# Side-chain changes in a minibinder against a DUF3788 family protein

The target was a DUF3788 family protein from Bacteroidota.

Target sequence: MNETMLLREKEVIPDDHTLEMAMGIVYPVYHKLMNIIKSEANGLTCQWNYYNDGKAWLMKAVWKKKTVFWLSVWEGYFKVGFFFTEKTITGIHELPISQMIKDSIPDARPVGRLIPLSINVEKTDQTDDLIQLVNYKKHLK

Starting binder: MKKISAEEVVELYNRYGIGFFKMFKFFGIELNDEFVESVIRQLDEDDQEYFLLIVEQYRKEQAQ

Predicted structure:
């Protein structure tokens, strides 16, 4: 898999057309995820910003004032990143999600109290797991 | 010498708006876990997640 981050130009605004062109065959998965999380039932807002430091457009999915996940676009997939703590990561093992995600949780102690959980999204069948994680994160503390 | 402390990283970011990725490249910072933790402890919660995203991006680019 190529580890090339996309959407690196500030002037290339990540509107729907740009995202479709950048994501290609993965765009329908992104579009489905966005429709679900932004729905009235889930209520997330999505904010695209250009980060001059890393020279990339990144998206935050926010519930009220809580950042639920970060999204970045890569060649062949989009990456969804969650952050948890030692106390909040344990509940993930109880979620009805793939063992692959649970096995990706690092054994090493977190650095700075945060534990990243990162999912490379390539297929529609990953959407249910993402929604489980979104709902879990929304209702923490 | 281009050495920089975790406290200076946080000050440059918070007070002067200098980005983390730019600082890592300019100072040639060794991003061991101890240094990363020291920076995180001094950041607001909102900035801690962003910092970790930048650490991941920098490490991936250095590995290539």
């Amino acid at each position: 898999m190529n580890e090339t981050m996309l959407l690196r130009e500030k002037e290339v605004i990540p509107d729907d057309h740009t995202l479709e062109m950048a994501m290609g065959i993965v765009y329908p998965v992104y579009h489905k995820l966005m429709n679900i999380i932004k729905s009235e039932a889930n209520g997330l807002t999505c904010q695209w910003n250009y980060y001059n430091d890393g020279k990339a457009w990144l998206m935050k999915a926010v519930w009220k004032k809580k950042t639920v996940f970060w999204l970045s676009v890569w060649e062949g997939y989009f990456k969804v990143g969650f952050f948890f703590t030692e106390k909040t990561i344990t509940g993930i093992h109880e979620l009805p999600i793939s063992q692959m995600i649970k096995d990706s949780i690092p054994d090493a102690r977190p650095v700075g109290r945060l534990i990243p959980l990162s999912i490379n999204v390539e297929k529609t069948d990953q959407t249910d797991d993402l929604i489980q994680l979104v709902n879990y994160k929304k209702h923490l503390k | 010498m281009k050495k920089i402390s975790a406290e200076e990283v946080v000050e440059l970011y918070n007070r002067y708006g200098i980005g983390f990725f730019k600082m890592f490249k300019f100072f040639g910072i060794e991003l061991n876990d101890e240094f990363v933790e020291s920076v995180i402890r001094q950041l607001d919660e909102d900035d801690q997640e962003y910092f970790l995203l930048i650490v991941e991006q920098y490490r991936k680019e250095q590995a290539q």

All structures and all shifts in binding were predicted computationally, and none was checked by measurement.

## Helices 4, 3 and 1 of the binder

Mutant 1 made the change Gln57Glu in helix 4 of the starting binder, the initial parent. The glutamine had rested against target Gly54 and hydrogen-bonded to its backbone. As modeled, the change appeared to impair binding severely. No reliable complex emerged, so new contacts could not be assigned. Glutamate resembles glutamine in shape, but it is charged and cannot donate a hydrogen bond, which may suit this stretch of backbone poorly. The parent was kept.

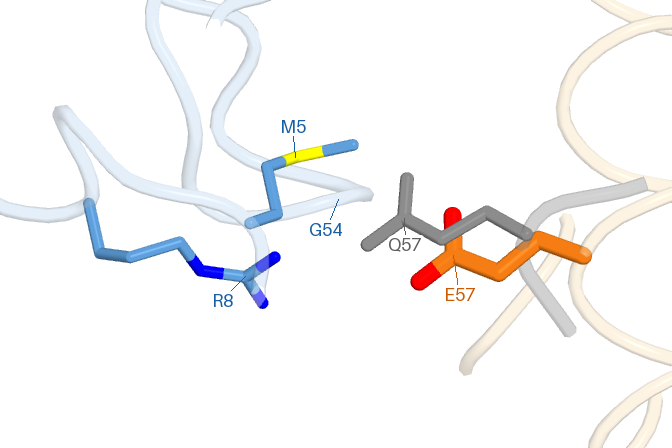
Gln57Glu is shown with target Met5, Arg8 and Gly54, with the old side chain in gray, the new one in orange and target residues in blue. Here and below, any dashes link polar atoms that lie close in one sampled model; only those that persist from model to model count as bonds in the text.

Mutant 2 combined Glu37Asp in helix 3 with Leu52Val in helix 4. Glu37 had lain against target Gly112, and Leu52 against target Phe83 and Leu114. The pair was predicted to make a stronger binder than the parent, and this mutant became the new parent. Asp37 stayed on Gly112 and added a hydrogen bond to the backbone of target Arg113. Val52 kept both hydrophobic partners and gained target Val111, while binder Glu56 came to rest on target Pro116. The shorter side chains may have let the helices settle closer to the target's loop, although neither change could be credited alone.

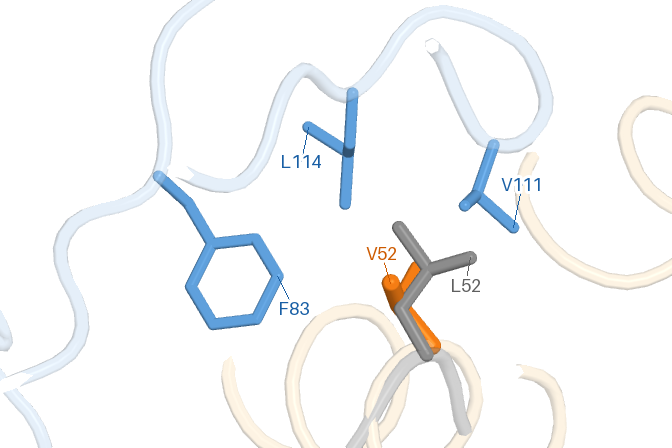
Leu52Val is shown with target Phe83, Val111 and Leu114.

Mutant 3 introduced Asn14Leu in helix 1, where the asparagine had made no consistent contact with the target. In this variant, the predicted interaction was essentially preserved. The leucine also stayed clear of the target, which probably explains its lack of effect. The hydrogen bond from binder Asp37 to target Arg113 disappeared without evident cost. The change was not carried forward.

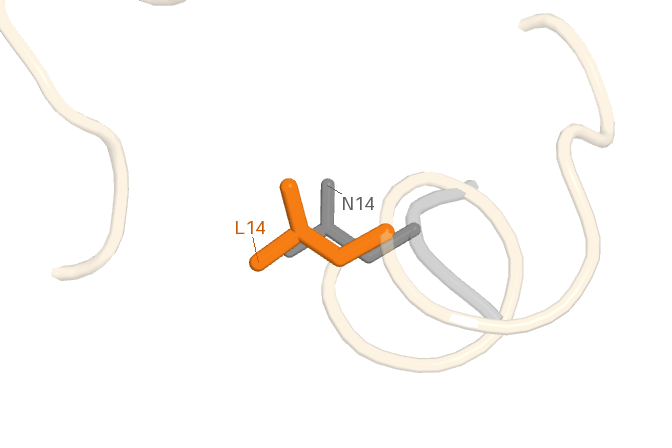
Asn14Leu is shown with no target residue close enough to be drawn.

Mutant 4 carried Glu49Lys in helix 4. The glutamate had hydrogen-bonded to target Trp70 and lain against both that ring and target Phe83. The computed verdict was a greatly impaired binder, and the parent stood. The mutant could not be placed on the target with confidence. Lysine cannot accept a hydrogen bond from the tryptophan's indole NH, and its positive charge may have been unwelcome near target Lys137.

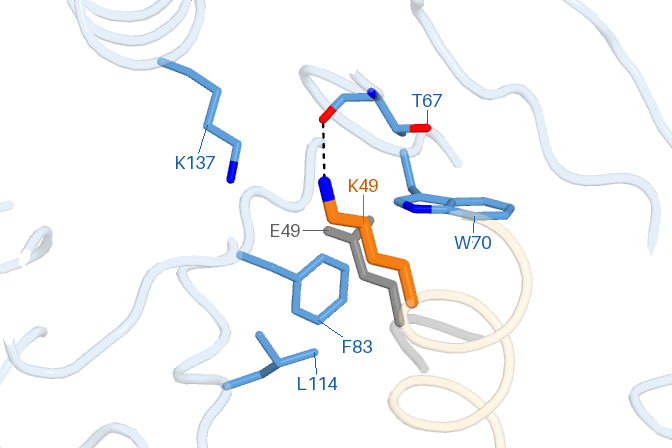
Glu49Lys is shown with target Thr67, Trp70, Phe83, Leu114 and Lys137.

## Contacts around target Asp53, Lys60 and Phe83

Mutant 5 paired Gly19Leu, in the loop before helix 2, with Asp37Asn. Gly19 had only grazed target Asp53, whereas Asp37 had contacted target Gly112 and bonded to the Arg113 backbone. Together the changes appeared to impair binding in the model, and both were dropped. Leu19 lay against target Asn52 and Asp53. Asn37 remained on Gly112 but lost the hydrogen bond, and binder Val36 lost contact with target Val111. A looser hold on that loop, or the loss of glycine's backbone flexibility, could have been responsible.

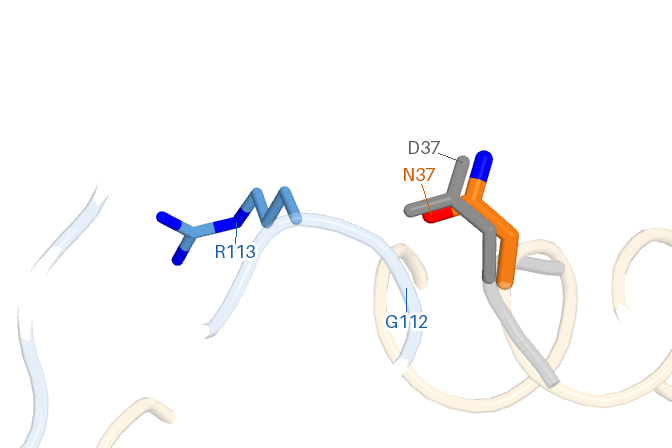
Asp37Asn is shown with target Gly112 and Arg113.

Mutant 6 combined Phe20His in helix 2 with Asp46Leu in helix 4. The backbone of Phe20 had hydrogen-bonded to target Asp53, while Asp46 had formed a salt bridge with target Lys60 and a hydrogen bond with target Thr67. Relative to the parent, this was predicted to be a much weaker binder, and it was discarded. No dependable binding arrangement was found. Leucine can make neither of the aspartate's polar interactions, and histidine may have supported the binder's own packing less well than phenylalanine. Their shares of the loss could not be separated.

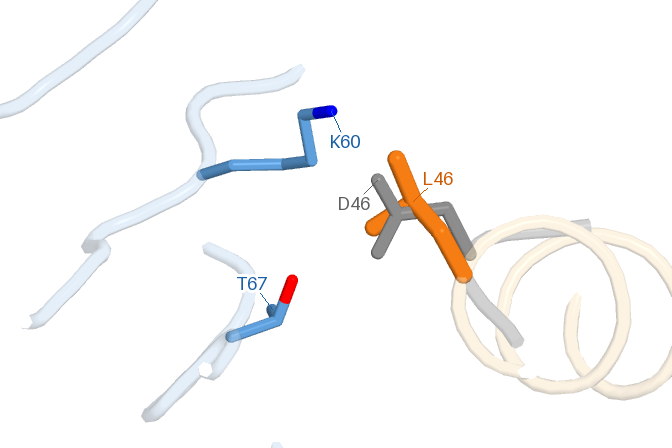
Asp46Leu is shown with target Lys60 and Thr67.

Mutant 7 introduced Gly19Tyr and Val52Tyr. Gly19 had been in marginal contact with target Asp53, and Val52 had sat among target Phe83, Val111 and Leu114. The modeled interaction was weakened in this variant, so the parent remained. Tyr19 lay on target Asn52 and Asp53. Tyr52 kept Phe83 but exchanged Val111 and Leu114 for target Pro116, which binder Glu56 no longer touched. Binder Asp37 also switched its hydrogen bond from the backbone of target Arg113 to that of Gly112. The ring may have been too large for the space that valine filled, though a bulky residue at position 19 could also have contributed.

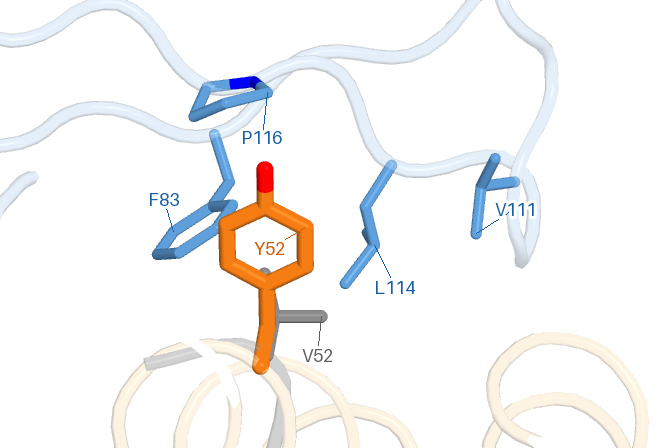
Val52Tyr is shown with target Phe83, Val111, Leu114 and Pro116.

Mutant 8 made two changes in helix 4, Asp46Ser and Glu56Lys. Asp46 had engaged target Lys60 and Thr67, and Glu56 had rested on target Pro116. The prediction classed the mutant as an impaired binder, and neither change was kept. Ser46 only brushed target Lys60 and Trp70, whereas Lys56 still lay on Pro116. The lost salt bridge and hydrogen bond were the likelier cause, but the charge reversal at position 56 could not be excluded.

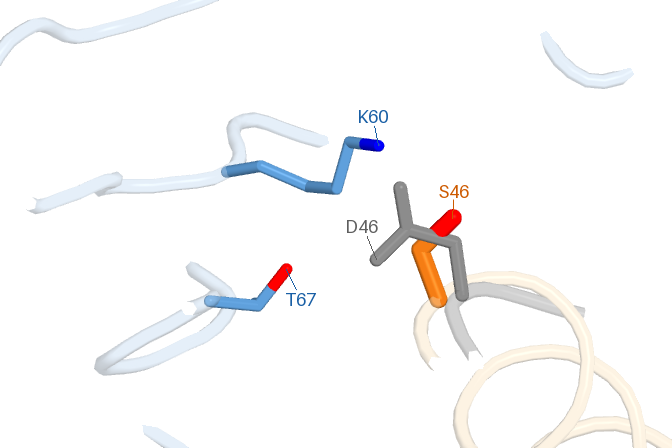
Asp46Ser is shown with target Lys60 and Thr67.

## The target's Asp53 loop, aromatic patch and Val111

Mutant 9 carried Phe21Lys in helix 2, where the phenylalanine had hydrogen-bonded to target Asp53 through its backbone. The change appeared to enhance binding in the model, and the mutant became the parent. Lys21 made the same backbone bond and no new contact, so the contacts did not explain the gain. A positive charge near the aspartate may have helped at longer range.

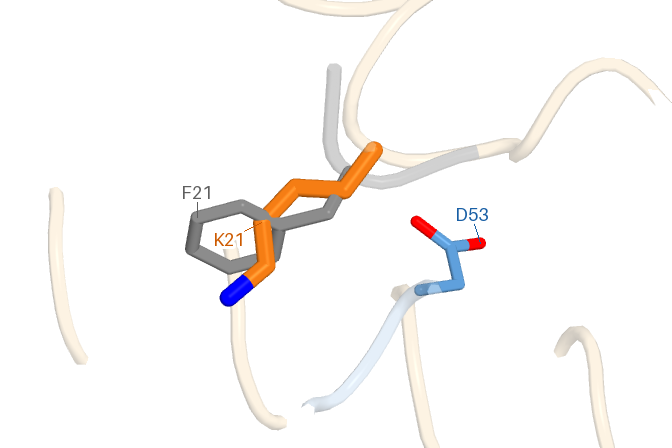
Phe21Lys is shown with target Asp53.

Mutant 10 combined Leu53Gln and Gln57Asn in helix 4. Leu53 had packed against target Trp70 and Phe83, while Gln57 only skimmed target Gly54 in this parent. The mutant was predicted to bind more weakly than the parent and was set aside. Gln53 still touched both rings, but Asn57 had no lasting contact with the target. A polar amide probably suited the aromatic surface less well than leucine, and the shorter reach of asparagine may have added to the loss.

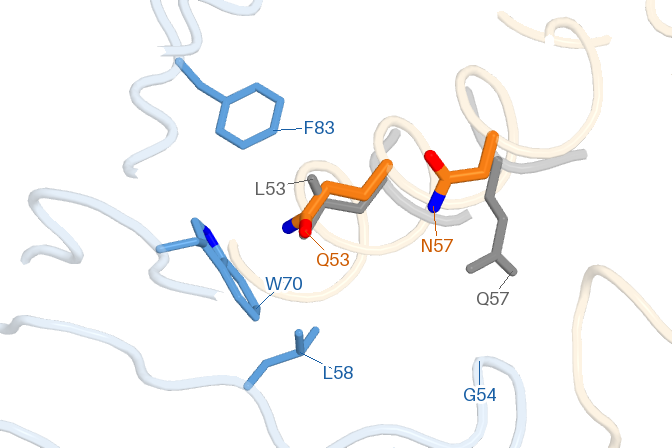
Leu53Gln and Gln57Asn are shown with target Gly54, Leu58, Trp70 and Phe83.

Mutant 11 introduced Val36Leu in helix 3, where the valine had packed against target Val111. In this variant the computed interaction was strengthened, making it the new parent. Leu36 kept the same partner. Elsewhere in the binder, Gln57 regained its hydrogen bond to the target Gly54 backbone, Arg59 came to lie on target Arg109, and Tyr50 lost a contact with target Asp53. The longer side chain may have covered Val111 more fully, and leucine is also generally more comfortable in a helix than valine.

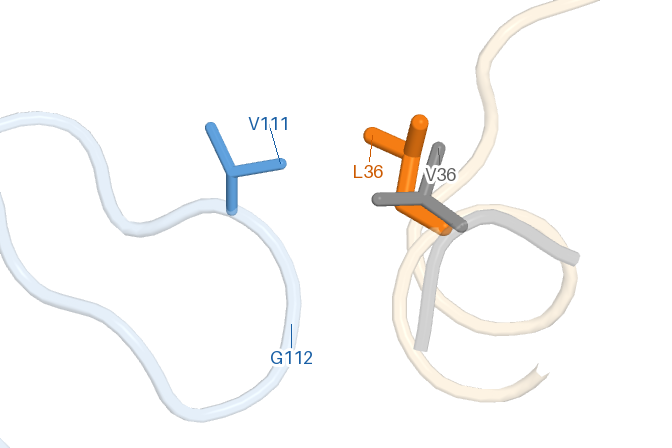
Val36Leu is shown with target Val111 and Gly112.

Mutant 12 made the change Tyr50Phe in helix 4. The tyrosine had packed against target Tyr51 and Trp70. By prediction, the result was a roughly equivalent binder, and the parent was retained. Phe50 kept both aromatic partners and also touched target Asp53. The ring therefore seemed to provide the useful contact, with little contribution from the hydroxyl.

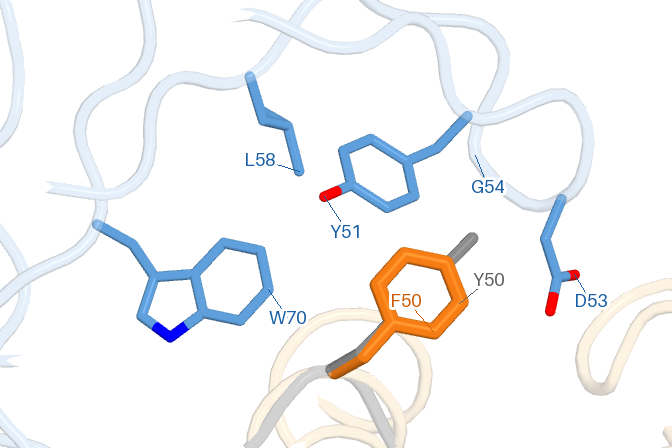
Tyr50Phe is shown with target Tyr51, Asp53, Gly54, Leu58 and Trp70.

## The rim at target Arg113, Lys60 and Gly54

Mutant 13 carried Asp37Asn alone. The aspartate had lain on target Gly112 and hydrogen-bonded to the backbone of target Arg113. When modeled, the change appeared to impair binding, and it was not adopted. Asn37 bonded to the Gly112 backbone instead. Because mutant 3 had lost the Arg113 bond without a predicted penalty, the missing negative charge near that arginine may have mattered more than the bond itself. This change could also account for at least part of the result for mutant 5.

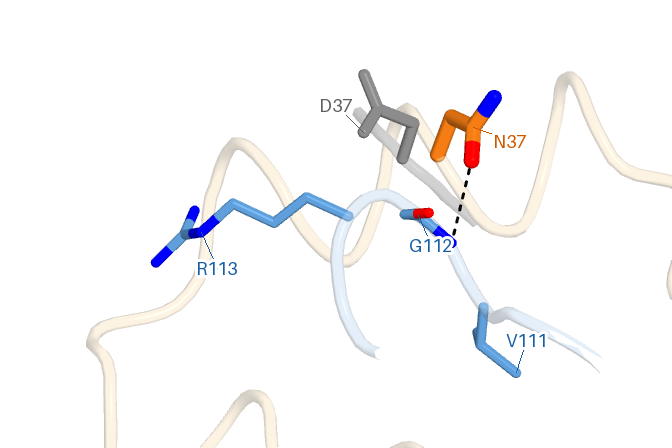
Asp37Asn is shown with target Val111, Gly112 and Arg113.

Mutant 14 paired Phe20His with Gln57Asn. The Phe20 backbone had hydrogen-bonded to target Asp53, and Gln57 to the backbone of target Gly54. This was predicted to be a far weaker binder than the parent, which stayed in place. His20 scarcely reached Asp53 and Asn57 made no consistent contact, although binder Tyr50 gained contacts with target Asp53 and Leu58. Losing both bonds probably loosened the hold on this target loop. Both mutants containing Phe20His fared very poorly in the models, but that change was never tested alone.

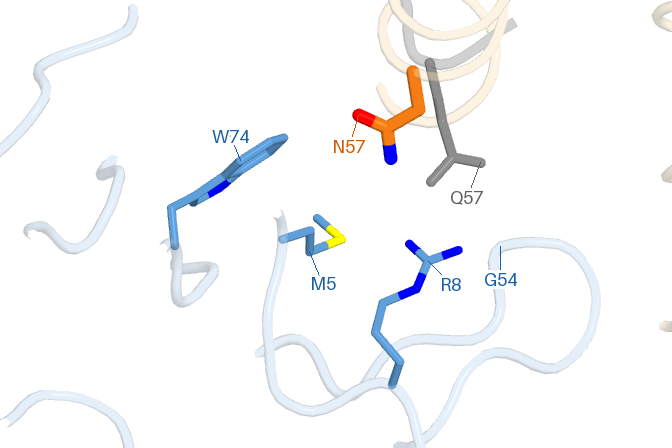
Gln57Asn is shown with target Met5, Arg8, Gly54 and Trp74.

Mutant 15 introduced Asp46Gly, removing the side chain that had paired with target Lys60 and hydrogen-bonded to target Thr67. The predicted interaction was weakened in this variant, and the parent was kept. Gly46 made only a glancing contact with target Trp70. A new salt bridge between binder Glu49 and target Lys137, and new packing by binder Lys21 and Ile40, did not compensate. Together with the leucine and serine mutants, this suggested a need for the carboxylate at position 46, although glycine may also have destabilized the helix.

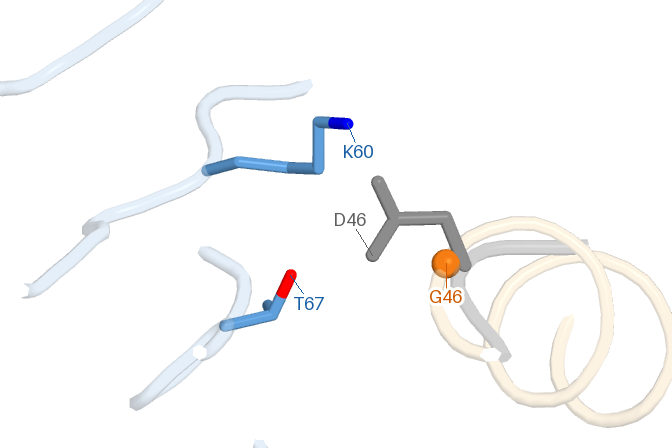
Asp46Gly is shown with target Lys60 and Thr67.

Mutant 16 carried Ile54Met in helix 4, where the isoleucine had rested on target Asp53. The computed verdict was an approximately equivalent binder, and the change was not carried forward. Met54 touched target Asp53 and Gly54, and binder Lys21 also packed on Asp53, while binder Gln57 lost its hydrogen bond to Gly54. These shifts may have offset one another, or that bond may have been dispensable by itself.

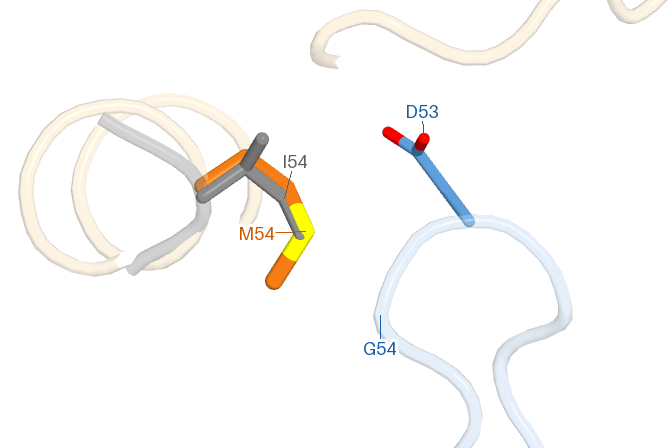
Ile54Met is shown with target Asp53 and Gly54.

## The resulting interface

The best design overall was mutant 11, which differed from the start by Phe21Lys, Val36Leu, Glu37Asp and Leu52Val. It was predicted to bind far better than the starting binder, with a confidently modeled interface.

Final binder: MKKISAEEVVELYNRYGIGFKKMFKFFGIELNDEFLDSVIRQLDEDDQEYFVLIVEQYRKEQAQ

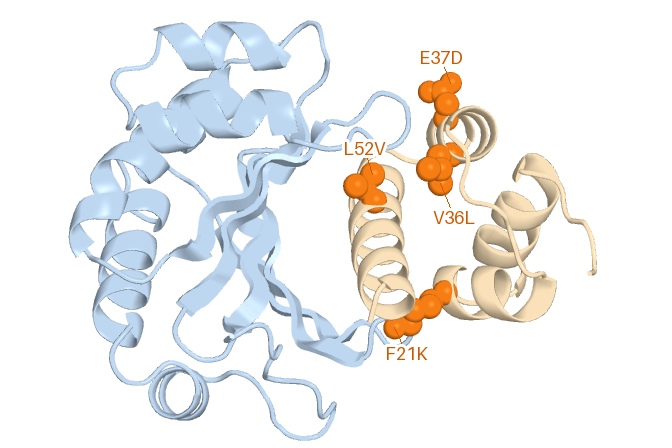
The whole final complex is shown with the target in pale blue, the binder in pale orange and the side chains that differ from the start as orange spheres.

The predictions favored a binder that laid helix 4 across the target's Tyr51, Trp70 and Phe83. This called for an aromatic ring at binder position 50, either tyrosine or phenylalanine, and probably a hydrophobic residue such as leucine at 53. Two acidic residues were favored alongside them: Glu49 against target Trp70, and Asp46 against target Lys60 and Thr67.

At the target's Val111–Leu114 loop, the models preferred leucine at binder position 36, aspartate at 37 and a compact valine at 52, although valine was never tested alone. At the target's Asp53–Gly54 loop, they favored lysine at binder position 21 and keeping Gln57 and probably Phe20. Position 54 tolerated methionine, and position 14, away from the target, tolerated leucine.

The clearest changes to avoid, by prediction, were lysine at 49, glutamate at 57 and loss of the acid at 37 or 46. Bulky residues at 19, tyrosine at 52, histidine at 20, glutamine at 53, lysine at 56 and asparagine at 57 were also disfavored, but only on the evidence of paired changes.